Nanobody variants against a C-type lysozyme inhibitor domain

The target is a C-type lysozyme inhibitor domain-containing protein from Brucella intermedia.

Target sequence: MKNWVVFLGLIFAASSASAGEINIKLPDDTEVTTNSVLYKCGEKNVSVTYYNAGDISLAELELEDETVIASNVISGSGAKYAGGVYIWWTKGETADLYNLMDDPDQSKPTNCVEQ

Starting nanobody, numbered sequentially along the chain: QVQLVESGGGSVQPGESLRLSCQASGRYFRYFNYAWYRQAPGKQRELVARINKRNKATYGDSAWGRFTISRDNTRNTVYLQMTSLNVEDTAVYYCNGDSKNAITGEIKHDYWGRGTQVTVSS

Computed backbone of the complex, before any changes:
Amino acid sequence: MKNWVVFLGLIFAASSASAGEINIKLPDDTEVTTNSVLYKCGEKNVSVTYYNAGDISLAELELEDETVIASNVISGSGAKYAGGVYIWWTKGETADLYNLMDDPDQSKPTNCVEQ
Amino acid sequence: QVQLVESGGGSVQPGESLRLSCQASGRYFRYFNYAWYRQAPGKQRELVARINKRNKATYGDSAWGRFTISRDNTRNTVYLQMTSLNVEDTAVYYCNGDSKNAITGEIKHDYWGRGTQVTVSS
């Protein structure tokens, strides 16, 4: 009987990427959850990552030439997030993206749907 | 609205350097892309340099290796550092600011300064 111990050699190819990061220390025992959702907005796909930690609720939008961090704000329905010039407003599987610089009256959103 | 005011133009000799400034008004400075264009007499306006809102620069063929575009979000100012100037660089230099819809790419805002003259002659 051959007793062979198979050593599974894990070769980790570390890819070195230069990226910015923001680190925020939260109180001990704060549970942080993340959930990434892909939306179709017209002919483009937009990846949105939701971060929830206690009362903190953020949406990270991956737009064409920018990343937007938007914080949840009070709304009458759905979930409304505000960041920079943007409003991201989700209702069920749909969301509207507003640019308040282009559309200060919030009358011309880009309509997005979960994929 | 945004207003763009160029300064720093003037007359210099070949081989000298010049720094152009573009002062932008308003609270949306960081949300715009900026560019320098130039137009020599009898020629079409051409791109010299562009800097996007994430501080990424690109250059036209005439500027490559000699010119540097930069932006200062705290001073609402865009710069063009020009070195090794030659007579072909003589033109009116225009500051441009634009923004694009992040989904469609449609240009929503497009603003131009009045220009500043750069003259290179011996």
């Amino acid at each position: 009987m051959k007793n062979w111990v198979v050593f599974l050699g894990l070769i980790f190819a570390a890819s070195s990427a230069s990226a910015g990061e923001i680190n925020i220390k939260l109180p001990d025992d704060t549970e942080v959850t993340t959930n990434s959702v892909l939306y179709k907005c017209g002919e483009k796909n937009v990846s949105v990552t939701y971060y929830n930690a206690g009362d903190i609720s953020l949406a990270e939008l991956e737009l064409e030439d920018e990343t937007v961090i938007a914080s949840n704000v009070i709304s009458g329905s759905g979930a409304k997030y505000a960041g920079g010039v943007y409003i991201w407003w989700t209702k069920g599987e749909t969301a509207d993206l507003y640019n308040l610089m282009d559309d200060p009256d919030q009358s011309k959103p880009t309509n997005c749907v979960e994929q | 609205q945004v207003q763009l005011v160029e300064s720093g133009g003037g007359s210099v000799q070949p081989g000298e350097s010049l720094r152009l400034s573009c002062q932008a008004s308003g609270r949306y400075f960081r949300y715009f892309n900026y560019a320098w264009y130039r137009q020599a007499p009898g020629k079409q306006r051409e791109l010299v340099a562009r800097i996007n809102k994430r501080n990424k620069a690109t250059y036209g063929d005439s500027a490559w290796g000699r010119f540097t575009i930069s932006r200062d979000n705290t001073r609402n100012t865009v710069y063009l550092q020009m070195t090794s100037l030659n007579v072909e660089d003589t033109a009116v230099y225009y500051c441009n600011g634009d923004s694009k819809n992040a989904i469609t790419g449609e240009i929503k805002h497009d603003y131009w300064g009045r220009g500043t003259q750069v003259t290179v002659s011996s």

All structures and binding outcomes here are computed predictions, and none has been tested by experiment.

How do Y to D at position 31, R to Q at 54 and I to V at 103 rate together? In the starting nanobody, the first reference, Y31 (CDR1) rests on target V85 and M101, R54 (CDR2) on target D65 and E66, and I103 (CDR3) on target C41, K44, L97 and T110.

Prediction: Harmful, most likely. No reliable pose emerges. Shrinking three contact residues at once may cost too much surface.

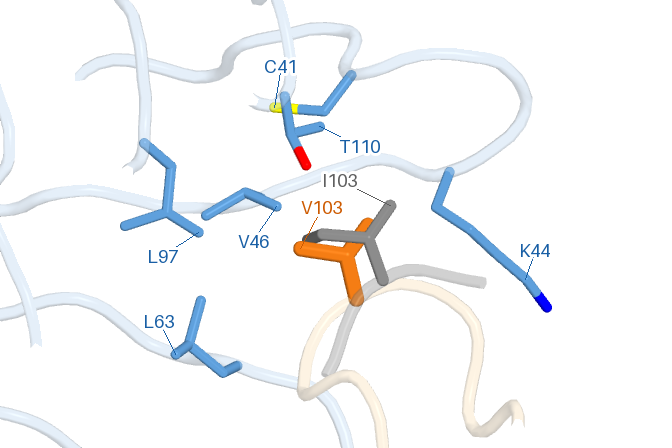
I to V at 103, with the old side chain gray, the new one orange, and target residues including C41, K44 and L97 blue. Each close-up shows one of several predicted models, with close polar atoms joined by dashes; the text goes by what most predictions agree on, which may be fewer bonds.

Does A to R at position 102 compromise predicted binding? This CDR3 alanine lies against target L63.

Prediction: Yes, modelled binding weakens, and the placement becomes uncertain. A long, charged side chain probably suits this nonpolar spot poorly.

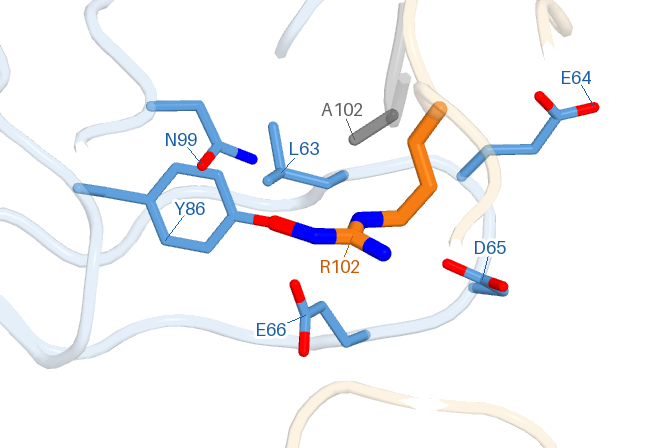
A to R at 102, with target L63, E64 and Y86.

Is the target predicted to be bound less tightly after S to N at position 99, K to R at 100 and A to P at 102? Within CDR3, S99 grazes target M101, K100 has no lasting contact, and A102 meets target L63.

Prediction: No, more tightly, so this becomes the reference. Binder N99 contacts target M101 and hydrogen-bonds to D102. P102 nestles against target L63, Y86 and L97, with a backbone hydrogen bond to E64, while R100 stays free. Proline may fill the patch and stiffen the loop, though the credit belongs to the set.

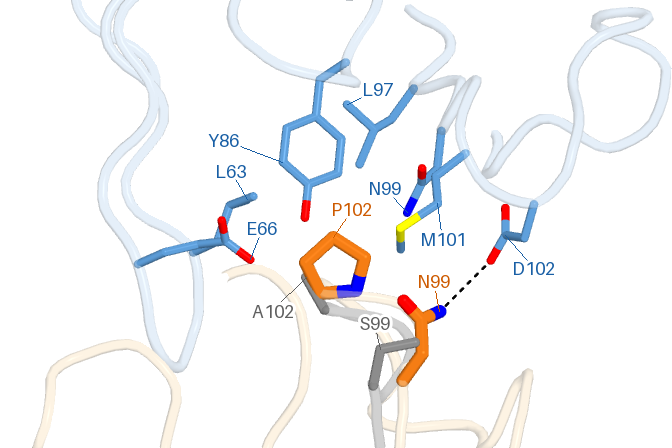
A to P at 102 and S to N at 99, with target L63, Y86, L97, M101 and D102.

Which is predicted to bind more strongly, the reference or a variant with N to P at position 52? This CDR2 asparagine leans on target D65.

Prediction: The reference. P52 leaves D65, and neighboring binder R54 loses its hydrogen bonds to the backbone of target D65 and E66, gaining one to that of T67. In this sequence, proline seems to shift the loop unfavorably.

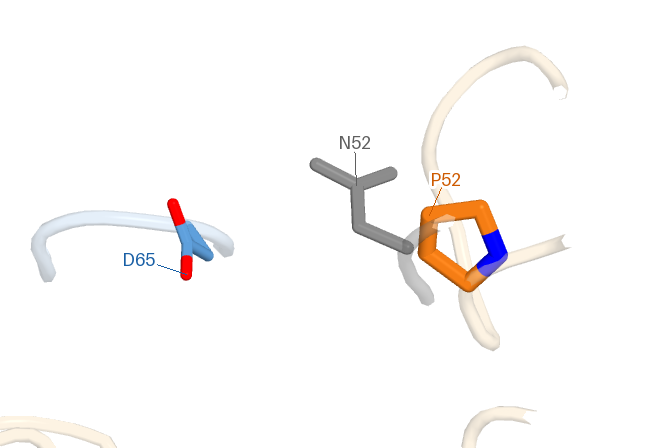
N to P at 52, with target D65.

How do R to K at position 54, N to Y at 101 and P to L at 102 rate? R54 now forms a salt bridge with target E62 and hydrogen bonds with D65, E66 and T67. N101 hydrogen-bonds to target T110, and P102 covers target L63, Y86 and L97.

Prediction: Very harmful, most likely, with no dependable pose. Lysine keeps the charge but offers fewer hydrogen bonds, and the larger CDR3 residues may crowd the surface.

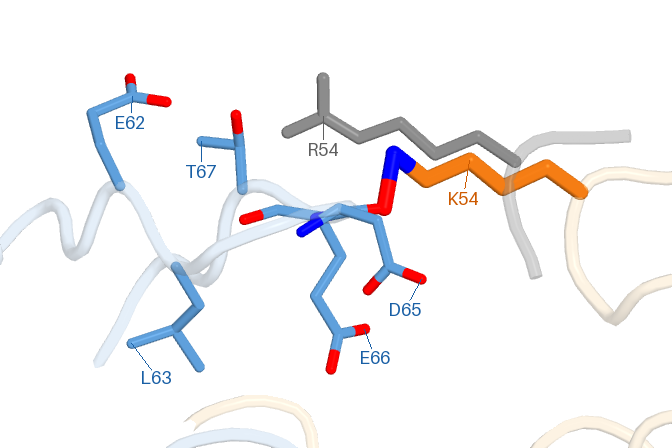
R to K at 54, with target E62, D65, E66 and T67.

Do N to V at position 33, A to T at 57 and D to S at 110 compromise computed binding? N33 in CDR1 skims target D65, while A57 in CDR2 and D110 in CDR3 make no regular contact.

Prediction: No, they improve it and are carried forward. Their own contacts are unchanged, but binder K53 gains a salt bridge and a hydrogen bond with target D65, and Y31 reaches target Y86. Binder K108 and H109 stop packing against target D102. The benefit looks indirect, perhaps through loop shape or reduced negative charge.

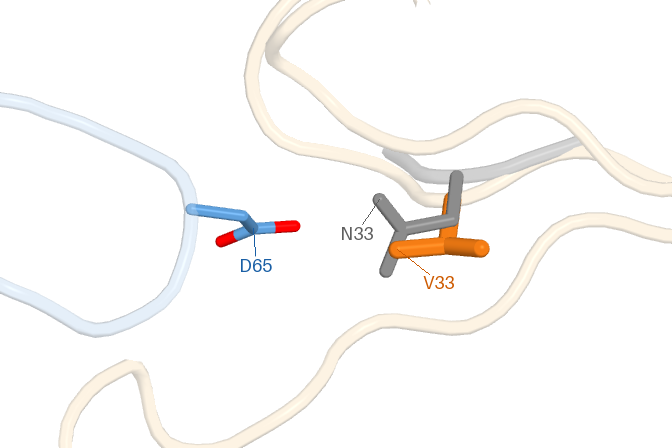
N to V at 33, with target D65.

Is binding expected to be less tight after N to W at position 101, G to Q at 105 and K to R at 108? N101 bonds to target T110, while G105 and K108 only brush target E64 and D102, respectively.

Prediction: Yes, much less tight, and no convincing complex forms. Added bulk or the loss of glycine's flexibility could distort CDR3.

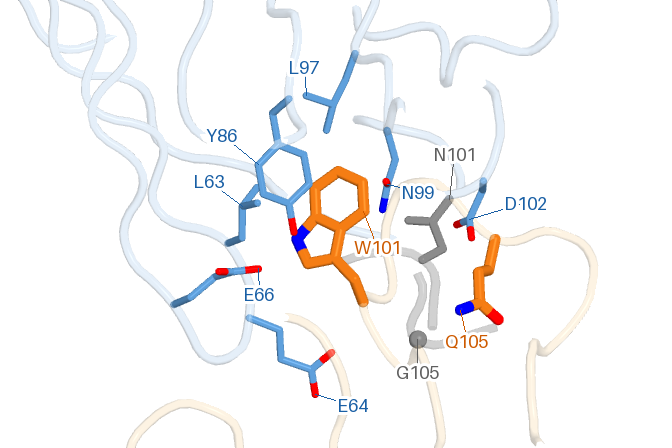
N to W at 101 and G to Q at 105, with target L63, E64, L97 and D102.

Which is expected to bind more strongly, the reference or a variant with I to W at position 103? I103 sits among target C41, K44, V46, L97 and T110.

Prediction: The reference, by a wide margin. W103 keeps most of these neighbors, adds target L63 and trades packing on K44 for a backbone hydrogen bond. Binder K108 gains a salt bridge, while N101 loses its bond to target T110. The ring is probably too large to sit comfortably here.

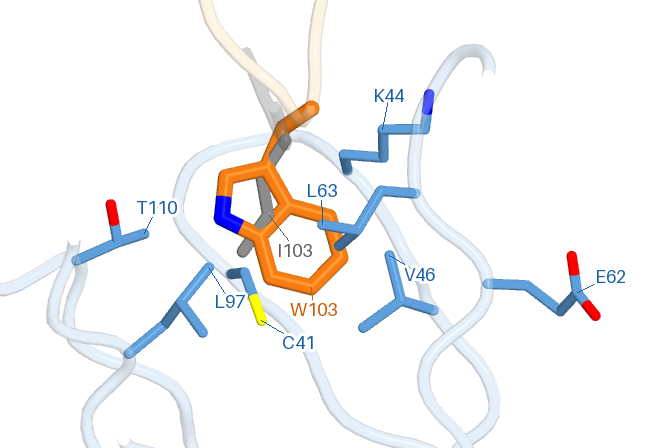
I to W at 103, with target C41, K44, V46, L63, L97 and T110.

How does Y to I at position 31 rate? The tyrosine spans target V85, Y86 and M101.

Prediction: Harmful, most likely. I31 retains V85 and M101 but misses Y86. A branched side chain apparently covers this patch less well than a flat ring.

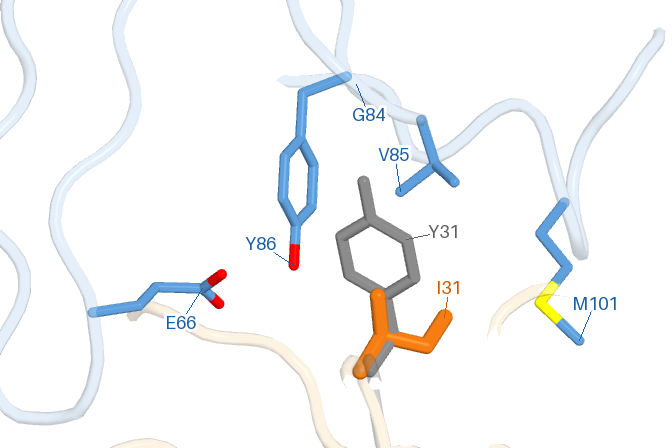
Y to I at 31, with target V85, Y86 and M101.

Do Y to S at position 31, K to Y at 53 and P to I at 102 compromise modelled binding? Y31 covers target V85, Y86 and M101, K53 forms salt bridges with target D65 and E66, and P102 touches target L63 and Y86.

Prediction: Yes, severely, leaving no trustworthy pose. The variant gives up an aromatic ring at 31, a complementary charge and a rigid residue, any of which could matter.

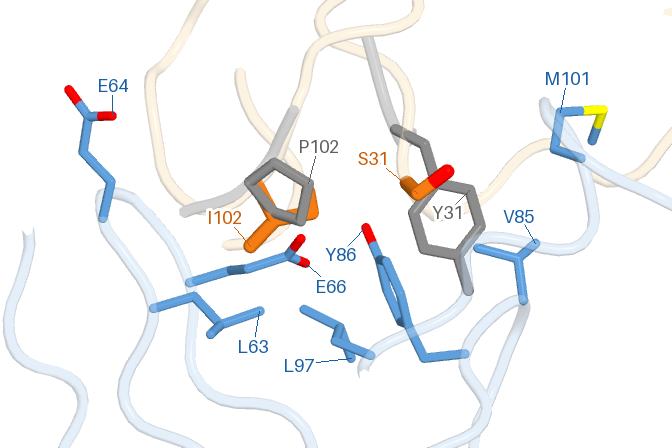
P to I at 102 and Y to S at 31, with target L63, V85, Y86 and M101.

Is the target predicted to be held less tightly after Y to R at position 31, N to D at 52 and P to I at 102? Y31 lies on target V85, Y86 and M101, N52 on target D65, and P102 on target L63 and Y86.

Prediction: Yes, far less tightly, and the binding mode is unresolved. D52 might repel target D65, and R31 would bring charge to a nonpolar patch, but neither effect is isolated.

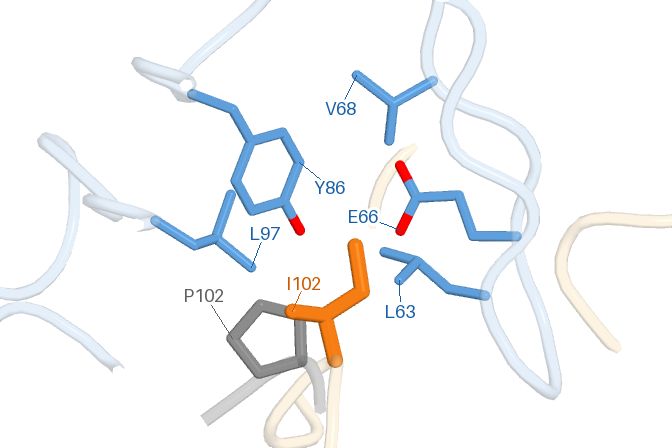
P to I at 102, with target L63, Y86 and L97.

Which is predicted to bind more strongly, the present reference or its variant with N to P at position 52? N52 still contacts target D65, now in a binder carrying V33, T57 and S110.

Prediction: The variant appears stronger and becomes the reference. P52 hardly meets D65, but the backbones of binder R54 and N55 gain hydrogen bonds to it, although K53 loses its salt bridge there. Proline's earlier predicted cost suggests that it shapes this loop usefully only with suitable residues elsewhere.

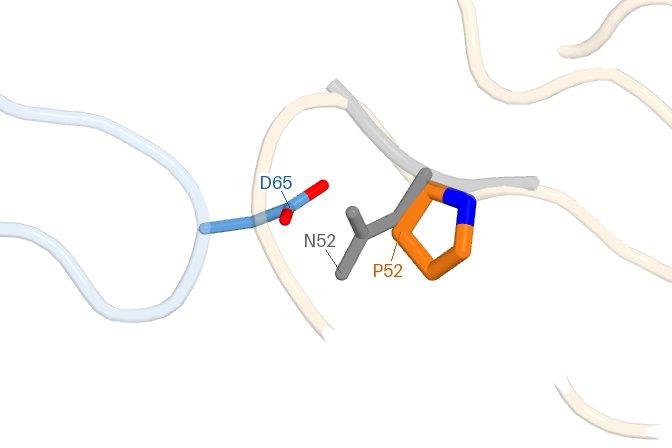
N to P at 52, with target D65.

How do V to A at position 33, P to N at 52 and P to A at 102 rate? V33 and P52 lightly touch target D65, and P102 rests on target L63, Y86 and L97.

Prediction: Harmful, most likely. A33 loses contact and A102 misses L97. N52 packs against D65 again, but the backbones of binder residues 53 to 55 stop bonding to it. Despite new polar contacts elsewhere, removing both prolines may loosen the loops.

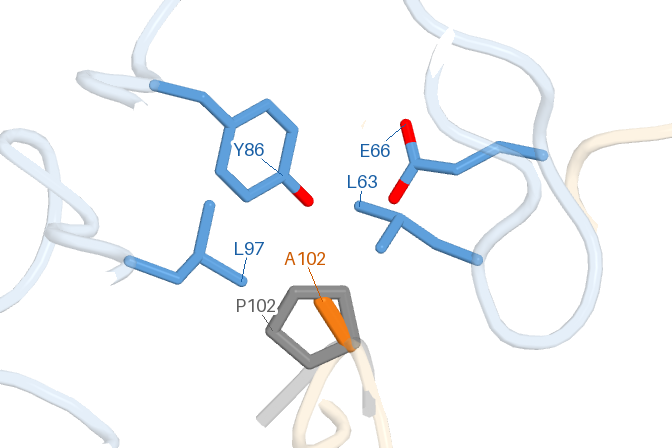
P to A at 102, with target L63, Y86 and L97.

Does N to D at position 101 compromise predicted binding? The asparagine hydrogen-bonds to target T110.

Prediction: No, it is an improvement and the new reference. D101 has no persistent target contact, so the T110 bond seems dispensable. Binder R54 and P102 gain hydrogen bonds to the backbone of target E64, and K108 forms a salt bridge with target D102. P102 slips off target L63 and L97, and Y31 off Y86. CDR3 may be settling into a position with better polar pairing.

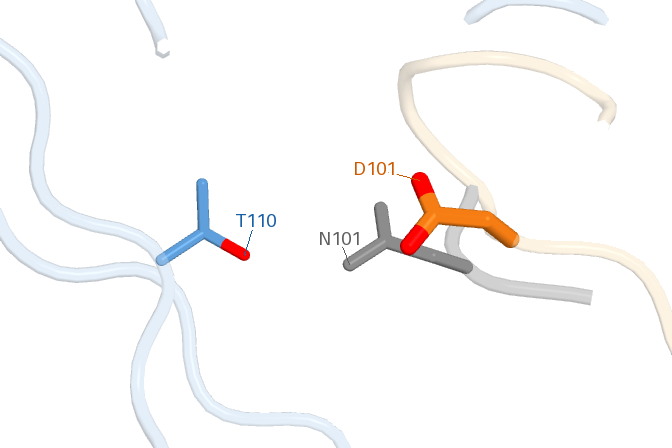
N to D at 101, with target T110.

Is binding expected to be less tight after Y to A at position 31? Y31 now contacts target V85 and M101.

Prediction: Yes, much less tight. A31 reaches only M101, and binder R54 loses its bond to target E64. Alanine costing more than isoleucine did suggests that this patch needs broad coverage.

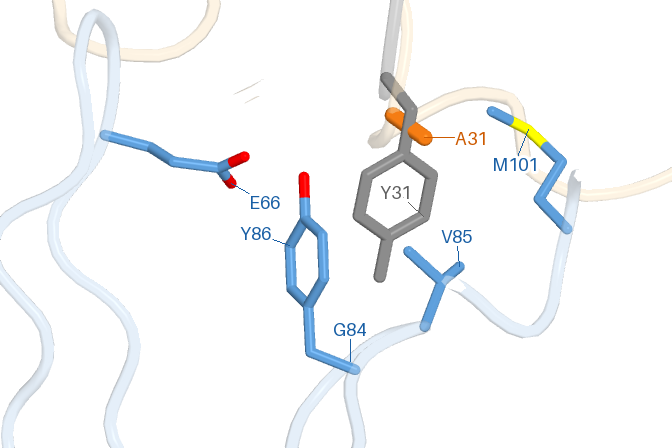
Y to A at 31, with target V85 and M101.

Which is expected to bind more strongly, the reference or a variant with Y to F at position 28, R to I at 54 and N to H at 55? Y28 in CDR1 lies on target V85 and M101. R54 pairs with target E62 and hydrogen-bonds along L63 to T67, while N55 bonds to target E64 and D65.

Prediction: The reference. F28 preserves its contacts, and H55 keeps most. I54 still lies against D65 and E66 but loses the salt bridge and most hydrogen bonds, making it the likeliest cause.

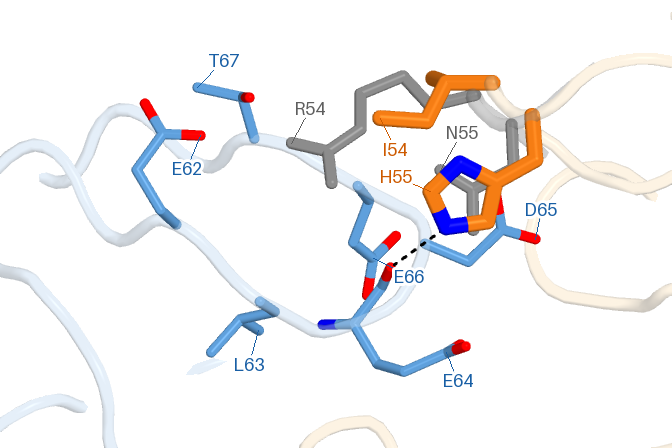
R to I at 54 and N to H at 55, with target E62, E64, D65, E66 and T67.

The best design overall is the variant that introduces D101, which also carries V33, P52, T57, N99, R100, P102 and S110. It has a confidently modelled interface and is predicted to bind far better than the start.

Final nanobody: QVQLVESGGGSVQPGESLRLSCQASGRYFRYFVYAWYRQAPGKQRELVARIPKRNKTTYGDSAWGRFTISRDNTRNTVYLQMTSLNVEDTAVYYCNGDNRDPITGEIKHSYWGRGTQVTVSS

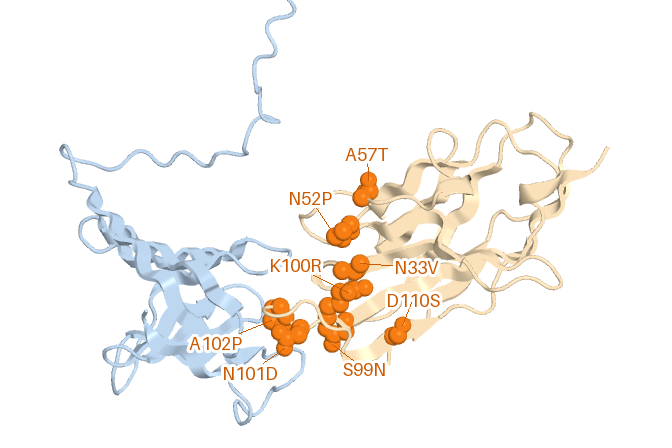
The final complex, with the target pale blue, the binder pale orange and the side chains that differ from the start as orange spheres.

What does this target want from a binder? The predictions favor positive charge and hydrogen-bond donors against its acidic stretch from E62 to E66, supplied by binder K53, R54 and N55, with proline at 52 helping only in the later background. They favor aromatic cover over target V85 and M101 from binder Y28, Y31 and F32, with the clearest evidence for Y31.

In CDR3, the models prefer a compact proline at 102 beside target Y86, a medium-sized hydrophobic residue at 103 among target C41, V46 and L97, and aspartate at 101. Binder N99 and K108 provide polar partners for target D102. The predictions discourage shrinking Y31, placing arginine at 102 or tryptophan at 103 and, less certainly because it is never changed alone, replacing R54.